# A nanobody against PTS fructose transporter subunit IIB

The nanobody covers one face of a helix on the bacterial PTS fructose transporter subunit IIB, together with the loop leading into that helix and a second loop nearby. The patch mixes exposed hydrophobic side chains with polar and acidic ones.

Target sequence: MKIIAATGCPTGIAHTFMAKEALEEEAKKQGLTIKVETHGQEGVQNELTATDIAEADGVIIAADKDVHAERFAGKRVINVPVTRGIKDPAALIPQLLIKRHR

Starting nanobody: QVQLVESGGGSVQAGGSLRLSCAASGNISSIAIMGWFRQGPGKEREGVASILLRFNVTYYTDSVKGRFTISQDNAKNTIYLQMNSLKPEDTAMYFCAGTDDTDTGSFDPDSYNYWGRGTQVTVSS

Predicted starting complex, target first:
Amino acid sequence: MKIIAATGCPTGIAHTFMAKEALEEEAKKQGLTIKVETHGQEGVQNELTATDIAEADGVIIAADKDVHAERFAGKRVINVPVTRGIKDPAALIPQLLIKRHR
Amino acid sequence: QVQLVESGGGSVQAGGSLRLSCAASGNISSIAIMGWFRQGPGKEREGVASILLRFNVTYYTDSVKGRFTISQDNAKNTIYLQMNSLKPEDTAMYFCAGTDDTDTGSFDPDSYNYWGRGTQVTVSS
């Protein structure tokens, strides 16, 4: 199962990376593959490719800025403030999995 | 309760190098971001470089990119500013600063809680 994510914060330079770390740690704990793109003050890092998006089973946006979510059309997307990605990643990742376990 | 002490300032000719150090002491475990600011004569204090200590992520103002490098030594609670290819316009008092505020921008001085006394850098032509 592959998850992709985009994080970003327009005002705090630390939140973007705190959210990335929290999501990566939670995915590892659940045995999931994740790739996290960061939208920092110096631009986008670890940018999601078209292949990454095509292969993803779900998307988490944890951002307070535009991360160009139109790229994720047709995917299951959870879109929350960056602080939710920092504080509560365990609530976000299972939401992507619920429909797959009918 | 937090002390920041800069060292390494001095006078050099244009094209020269200097390395600044900033040692942090006291109750420093909560400091999330450290950085360097500078203030030239008659100017406002401006950001130069900053570092997110936990993630080792660095930021630079455009005028110093490629010439200055910020780094850290966690064991010594010290950050550094390696300044290469110095220009007369780099002449300023350089201040070390720190904050525990993770909501700040890279170079907003009002968000920094802790400040050193500064070290003078003078670059002659």
């Amino acid at each position: 199962m592959k998850i992709i994510a985009a994080t970003g914060c327009p005002t705090g330079i630390a939140h973007t990376f705190m959210a990335k770390e929290a999501l990566e740690e939670e995915a590892k704990k659940q045995g999931l593959t994740i790739k996290v793109e960061t939208h920092g003050q110096e631009g986008v890092q670890n940018e999601l490719t078209a292949t990454d998006i095509a292969e993803a089973d779900g998307v988490i946006i944890a951002a307070d800025k535009d991360v160009h979510a139109e790229r994720f059309a047709g995917k299951r997307v959870i879109n929350v403030p960056v602080t939710r990605g920092i504080k509560d990643p365990a609530a976000l990742i299972p939401q992507l999995l619920i429909k797959r376990h009918r | 309760q937090v002390q920041l002490v800069e060292s390494g300032g001095g006078s050099v000719q244009a094209g020269g190098s200097l390395r600044l150090s900033c040692a942090a002491s006291g109750n420093i475990s909560s400091i999330a971001i450290m950085g360097w600011f500078r203030q030239g004569p008659g100017k406002e204090r401006e950001g130069v470089a900053s570092i997110l200590l936990r993630f080792n992520v660095t930021y630079y103002t455009d005028s110093v990119k490629g010439r200055f490098t910020i780094s850290q030594d966690n064991a010594k609670n010290t950050i550094y500013l390696q300044m290469n290819s110095l220009k007369p316009e780099d002449t300023a008092m350089y201040f070390c600063a720190g904050t525990d505020d993770t909501d700040t921008g890279s170079f907003d001085p009002d968000s920094y809680n802790y400040w050193g006394r500064g070290t003078q850098v003078t670059v002659s032509s």

Numbering runs sequentially along each chain, without an antibody scheme, and residues are the binder's unless marked as the target's. At the start, the binder's CDR loops cover target I13, A14, H15, F17, M18 and E21 on the helix and reach target Q41 and E42 in the second loop.

All structures and binding outcomes here are computed, not measured. Each round makes substitutions in the template, meaning the best design so far.

## CDR2 and the helix face

The predicted change in binding for I28T/F55Y is an increase. Position 28 in CDR1 makes no steady contact before or after. In CDR2, Y55 keeps the ring against target F17, M18 and E21 and adds a hydrogen bond to that glutamate. The new hydroxyl is the likelier cause, though it is not tested alone. Both substitutions enter the template.

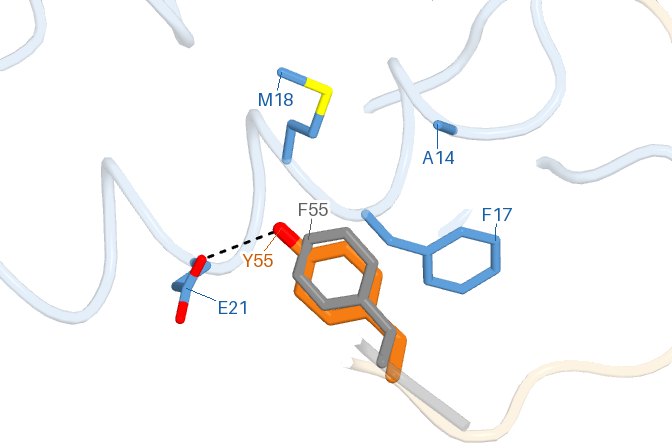
F55Y beside target A14, F17, M18 and E21, with the old side chain gray, the new one orange and target residues blue. Only one of the repeated predictions is pictured each time, with dashes for its possible hydrogen bonds; the description keeps to bonds found in a majority of the models.

Predicted affinity after L52I/D103V/S106G stands far below that of the template. In the template, L52 rests on target I13, A14 and F17, while D103 and S106 in CDR3 hydrogen-bond to target H15 and Q41, respectively. The variant cannot be placed reliably, perhaps because two polar side chains go at once.

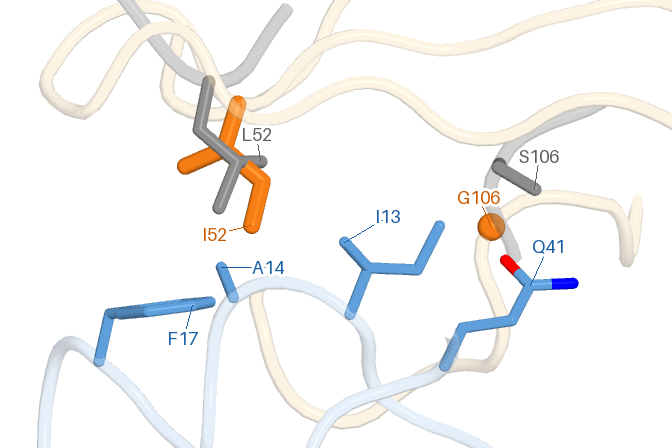
L52I and S106G with target I13, A14, F17 and Q41.

With Y55R/D103Y, the binder is predicted to hold the target much less tightly. No trustworthy pose emerges. Arginine may be a poor replacement for a ring lying on target F17 and M18, and tyrosine may be too large for the aspartate's place by target H15.

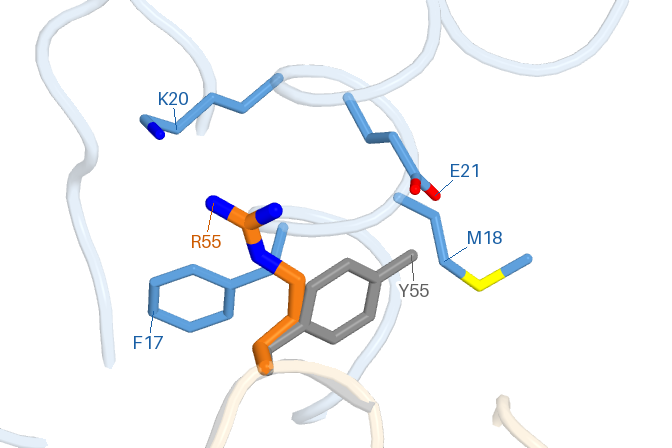
Y55R laid onto the template's pose, near target F17, M18, K20 and E21.

## The start of the helix and the surrounding rim

For D103N/T104Q, the computed change is a large decrease in binding. D103 loses the charge it presents to target H15, and T104, whose backbone bonds to that of target I13, gains a longer side chain. The loop may no longer fit, but there is no reliable structure to check.

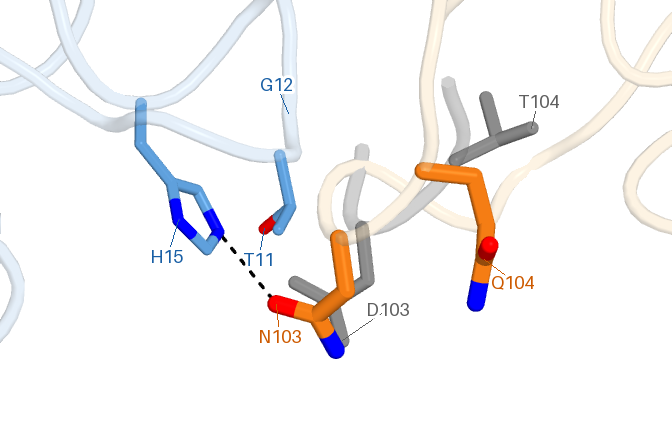
D103N and T104Q beside target T11, G12 and H15.

Modelled affinity after Y55F/Y59H/G105D falls far below the template's. The pose is uncertain, but F55 necessarily lacks the hydroxyl that bonds to target E21. Histidine may not reach as far as Y59, which bonds to the backbone of target I13 and lies against target I13, Q41 and E42. Aspartate adds charge where G105 grazes target T11 and I13.

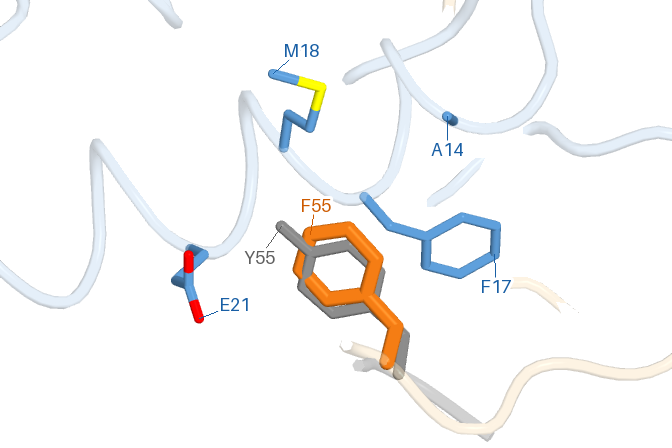
Y55F with target A14, F17, M18 and E21.

With I33R/R54L, the binder is expected to bind far more weakly. One substitution puts a charge where I33 meets the hydrophobic target I13, and the other removes the R54 salt bridge to target E21. Either mismatch could explain why no convincing complex forms.

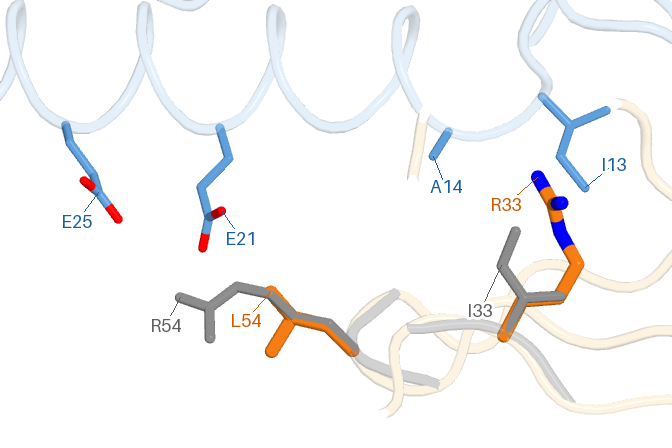
I33R and R54L laid onto the template's pose, with target I13, A14, E21 and E25.

## Along CDR3 and CDR2

The predicted effect of P109E/S111K is an increase in binding. Neither CDR3 position touches the target steadily, before or after. Elsewhere, D103 trades its hydrogen bond to target H15 for simple packing. These contacts do not explain the gain. Both substitutions are carried forward.

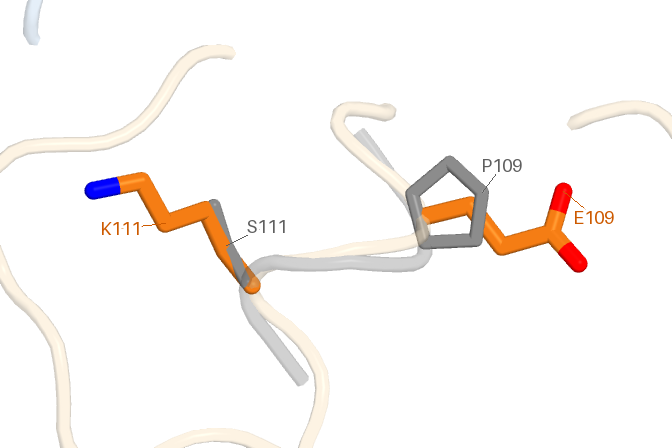
P109E and S111K, with no target residue close enough to draw.

Computed affinity after L52S/V57I/T104E lies far below that of the template. The variant has no dependable pose. Serine gives up much of the hydrophobic surface that L52 offers target I13, A14 and F17. Meanwhile, V57 grows beside target F17, and position 104 gains a charge next to its backbone bond with target I13. Any of these may contribute.

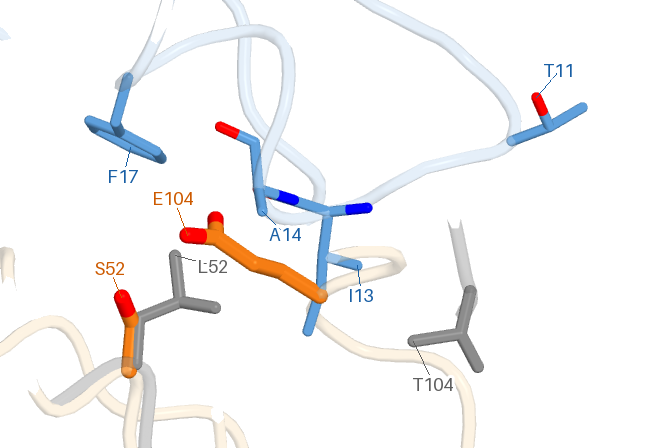
T104E and L52S laid onto the template's pose, with target T11, I13, A14 and F17.

With R54K/Y55M, the binder is predicted to grip much less tightly. Lysine keeps the charge that pairs with target E21, and methionine could still cover target F17 and M18, yet the model cannot settle on a complex. Arginine's geometry, or tyrosine's ring and hydrogen bond, may matter beyond charge and hydrophobicity.

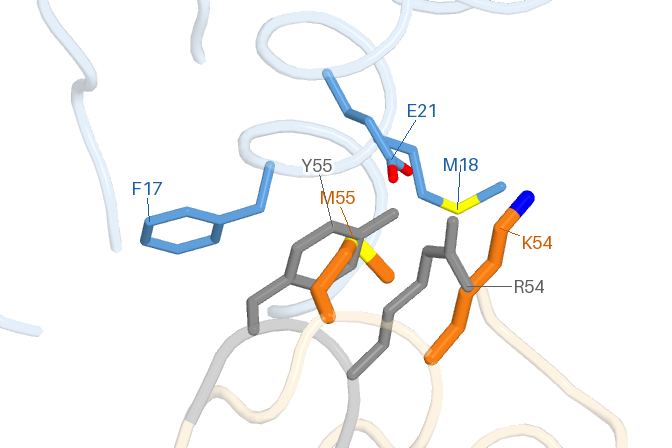
Y55M and R54K beside target F17, M18 and E21.

## Around target I13 and the second loop

For I33F/Y59L/T102I, the modelled change is a decrease in binding. F33 still meets target I13, but L59 loses the bond to that residue's backbone and touches target E42 in place of Q41. I102 keeps target M18 and leaves target A14. The T104 backbone bond and the contact between L52 and target F17 also go, suggesting a shifted fit, although D103 regains its bond to target H15.

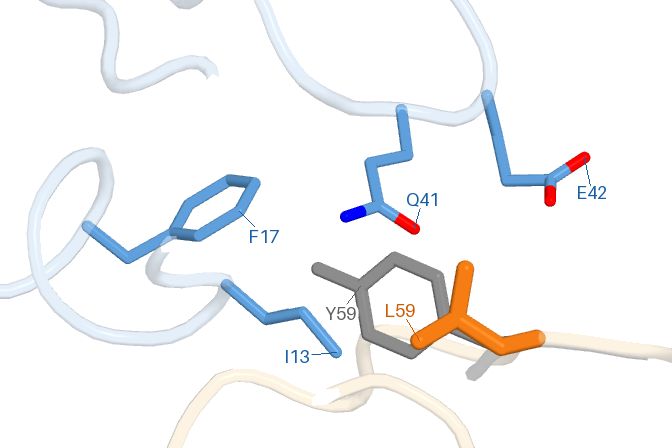
Y59L with target I13, F17, Q41 and E42.

Predicted affinity after Y55F/D103Y/T104L sits far below the template's. The hydroxyl for target E21 is gone, and two larger side chains arrive where CDR3 meets target H15 and I13. Crowding is plausible, though the pose is too uncertain to show it.

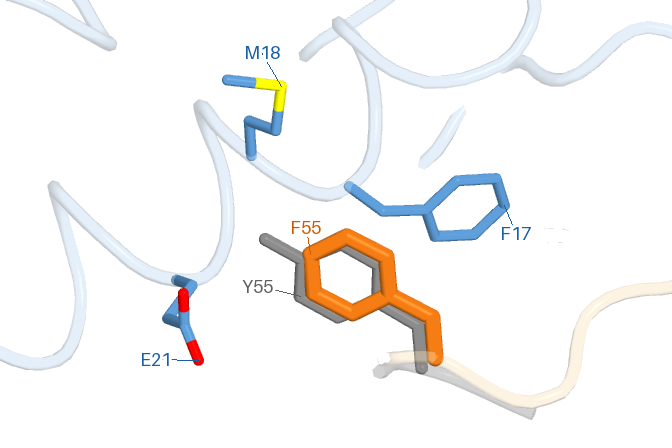
Y55F beside target F17, M18 and E21.

With T58S/G105S/S106D, the binder is expected to bind less tightly. Position 58 still only brushes target E42, as position 105 does target T11 and I13. D106 stays against target I13 but loses serine's hydrogen bond to target Q41, perhaps because a carboxylate cannot donate one.

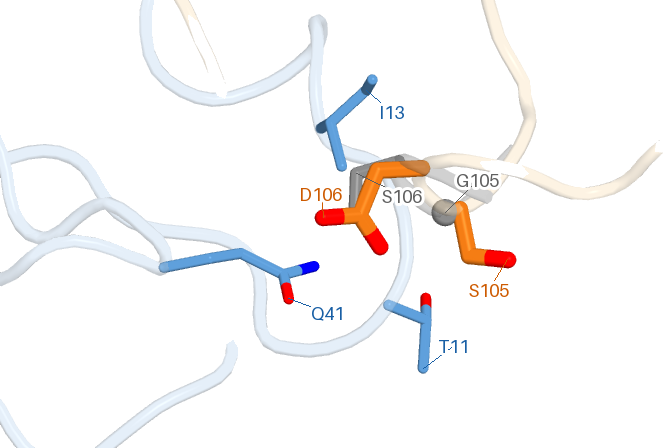
S106D and G105S with target T11, I13 and Q41.

The computed result of V57I/Y59L is a decrease in binding. I57 contacts target F17 as valine does. L59, however, touches only target E42, giving up tyrosine's hydrogen bond and its packing against target I13 and Q41. S106 also loses target I13. Thinner coverage of that isoleucine is a likely cost.

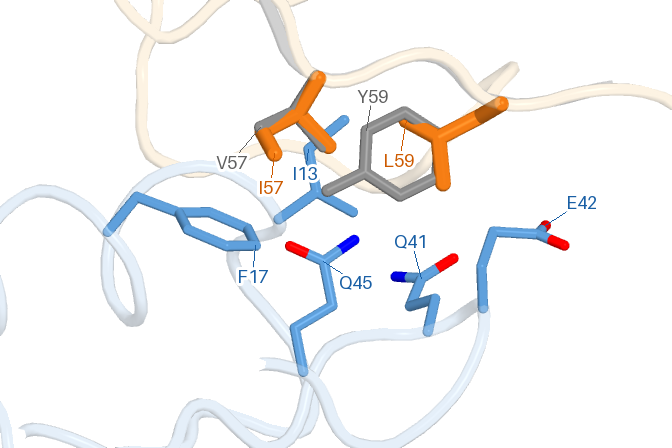
Y59L and V57I among target I13, F17, Q41, E42 and Q45.

Modelled affinity after V57I/Y59F/T104V stands below that of the template. I57 still meets target F17, and V104 keeps the backbone bond to target I13. F59 covers target I13, Q41 and E42 but has no hydroxyl to bond with. That loss may matter, although V57I, shared with the previous round, cannot be excluded, nor can T104V.

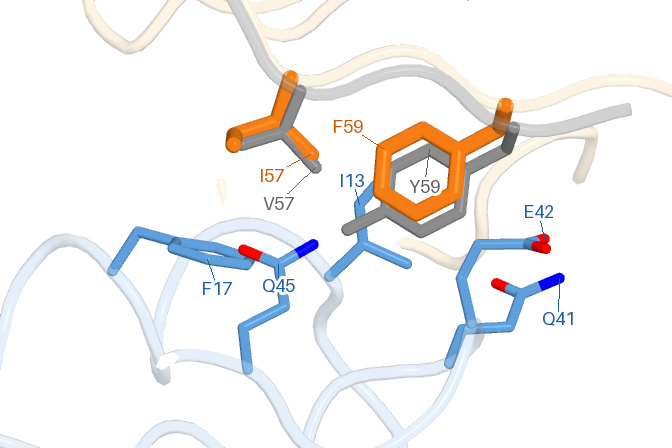
Y59F and V57I among target I13, F17, Q41, E42 and Q45.

## Along the helix from target T11 to E21

With R54H/D103N/G105A, the binder is predicted to hold less tightly. H54 makes a hydrogen bond to target E21 in place of the salt bridge. N103 still rests on target H15, and A105 only skims target T11 and I13, as glycine does. The lost charge pair is the most visible candidate.

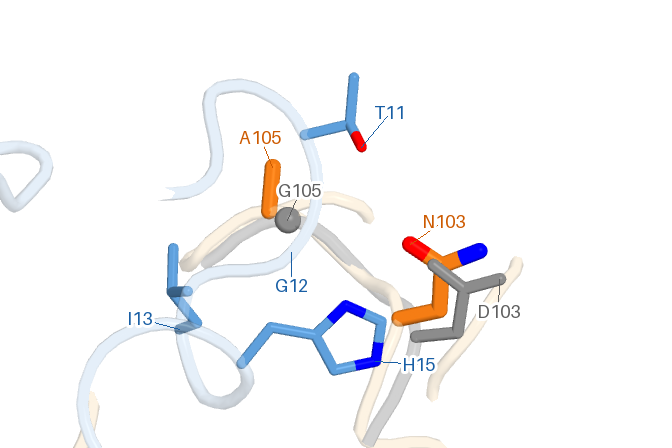
D103N and G105A beside target T11, G12, I13 and H15.

For T104F/S106G, the predicted change is a large decrease in binding. No reliable pose is found. A bulky ring may obstruct the close backbone approach to target I13, while glycine removes the hydroxyl that bonds to target Q41 and may loosen the loop.

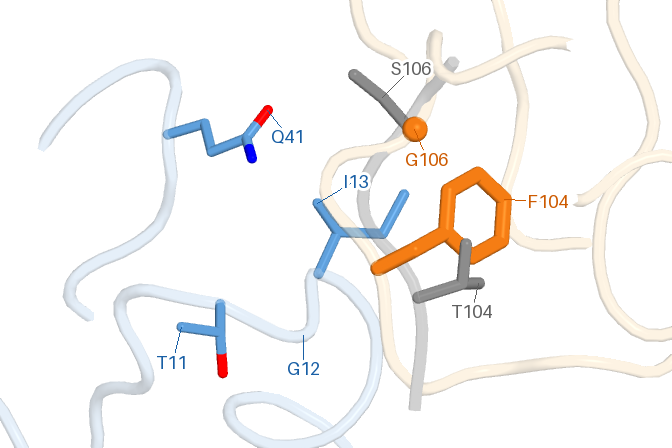
T104F and S106G with target T11, G12, I13 and Q41.

Computed affinity after Y55F/T102D/T104L drops far below the template's. Placement is again uncertain. Besides removing the Y55 bond to target E21, this round puts a charge where T102 meets the nonpolar target A14 and M18 and enlarges position 104, all plausible costs.

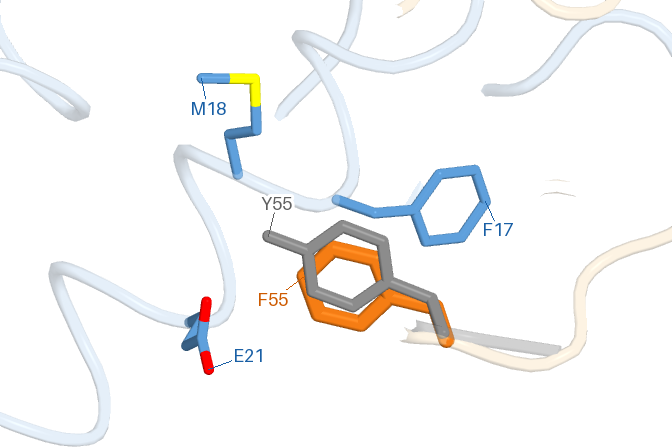
Y55F laid onto the template's pose, with target F17, M18 and E21.

With A32V/L52I/Y112F, the binder is predicted to bind more tightly. V32 now grazes target A14, I52 keeps leucine's contacts with target I13, A14 and F17, and position 112 still makes no steady contact. CDR3 seems to resettle: T102 gains a hydrogen bond to target H15, and D103 packs against and bonds to target T11. In exchange, Y59 loses its bond to the target I13 backbone, T102 leaves target A14, and S106 leaves target I13. No single substitution can take the credit, and all three are kept.

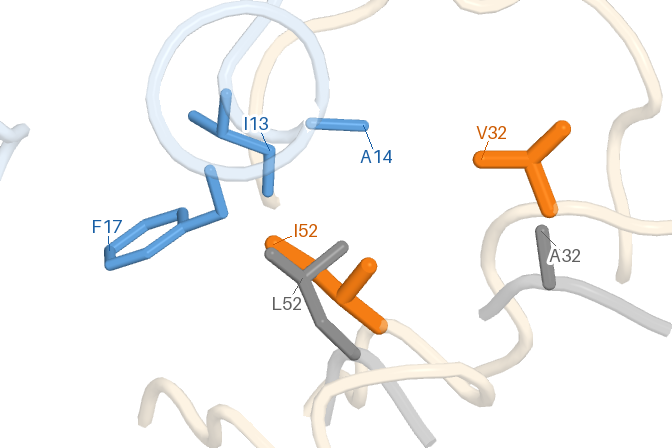
L52I and A32V beside target I13, A14 and F17.

## The whole interface

The best design carries I28T/A32V/L52I/F55Y/P109E/S111K/Y112F. Its predicted binding is far better than the starting nanobody's, and its interface is modelled with moderate confidence.

Final nanobody: QVQLVESGGGSVQAGGSLRLSCAASGNTSSIVIMGWFRQGPGKEREGVASIILRYNVTYYTDSVKGRFTISQDNAKNTIYLQMNSLKPEDTAMYFCAGTDDTDTGSFDEDKFNYWGRGTQVTVSS

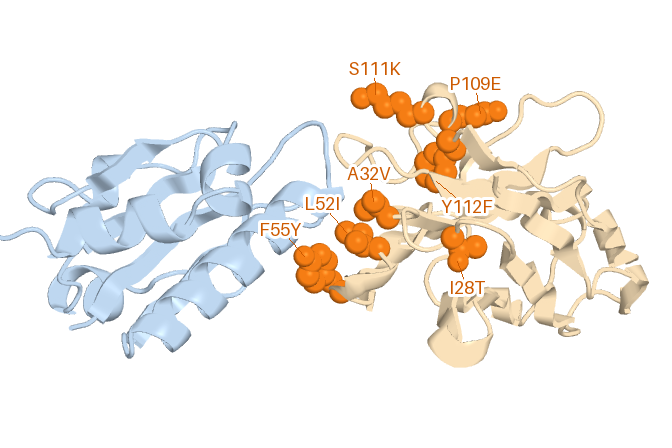
The final complex, with the target pale blue, the binder pale orange and side chains that differ from the start as orange spheres.

The predictions favor aliphatic side chains at binder positions 33, 52 and 57 over target I13, A14 and F17, with either leucine or isoleucine fitting at 52. They favor arginine at 54 and tyrosine at 55, which both engage target E21 while the ring covers target F17 and M18. At the second loop, Y59 lies against target Q41 and E42, S106 bonds to the glutamine, and framework K65, never varied, pairs with the glutamate.

At the start of the helix, they favor compact residues. T102, D103, T104 and G105 bond to target T11, G12, I13 and H15, often through backbone atoms.

Because substitutions always come in groups, the cautions are inferences. The predictions argue against bulk at 103 and 104, charge against the hydrophobic patch, loss of the salt bridge to target E21, and removal of the hydroxyls at 55, 59 and 106.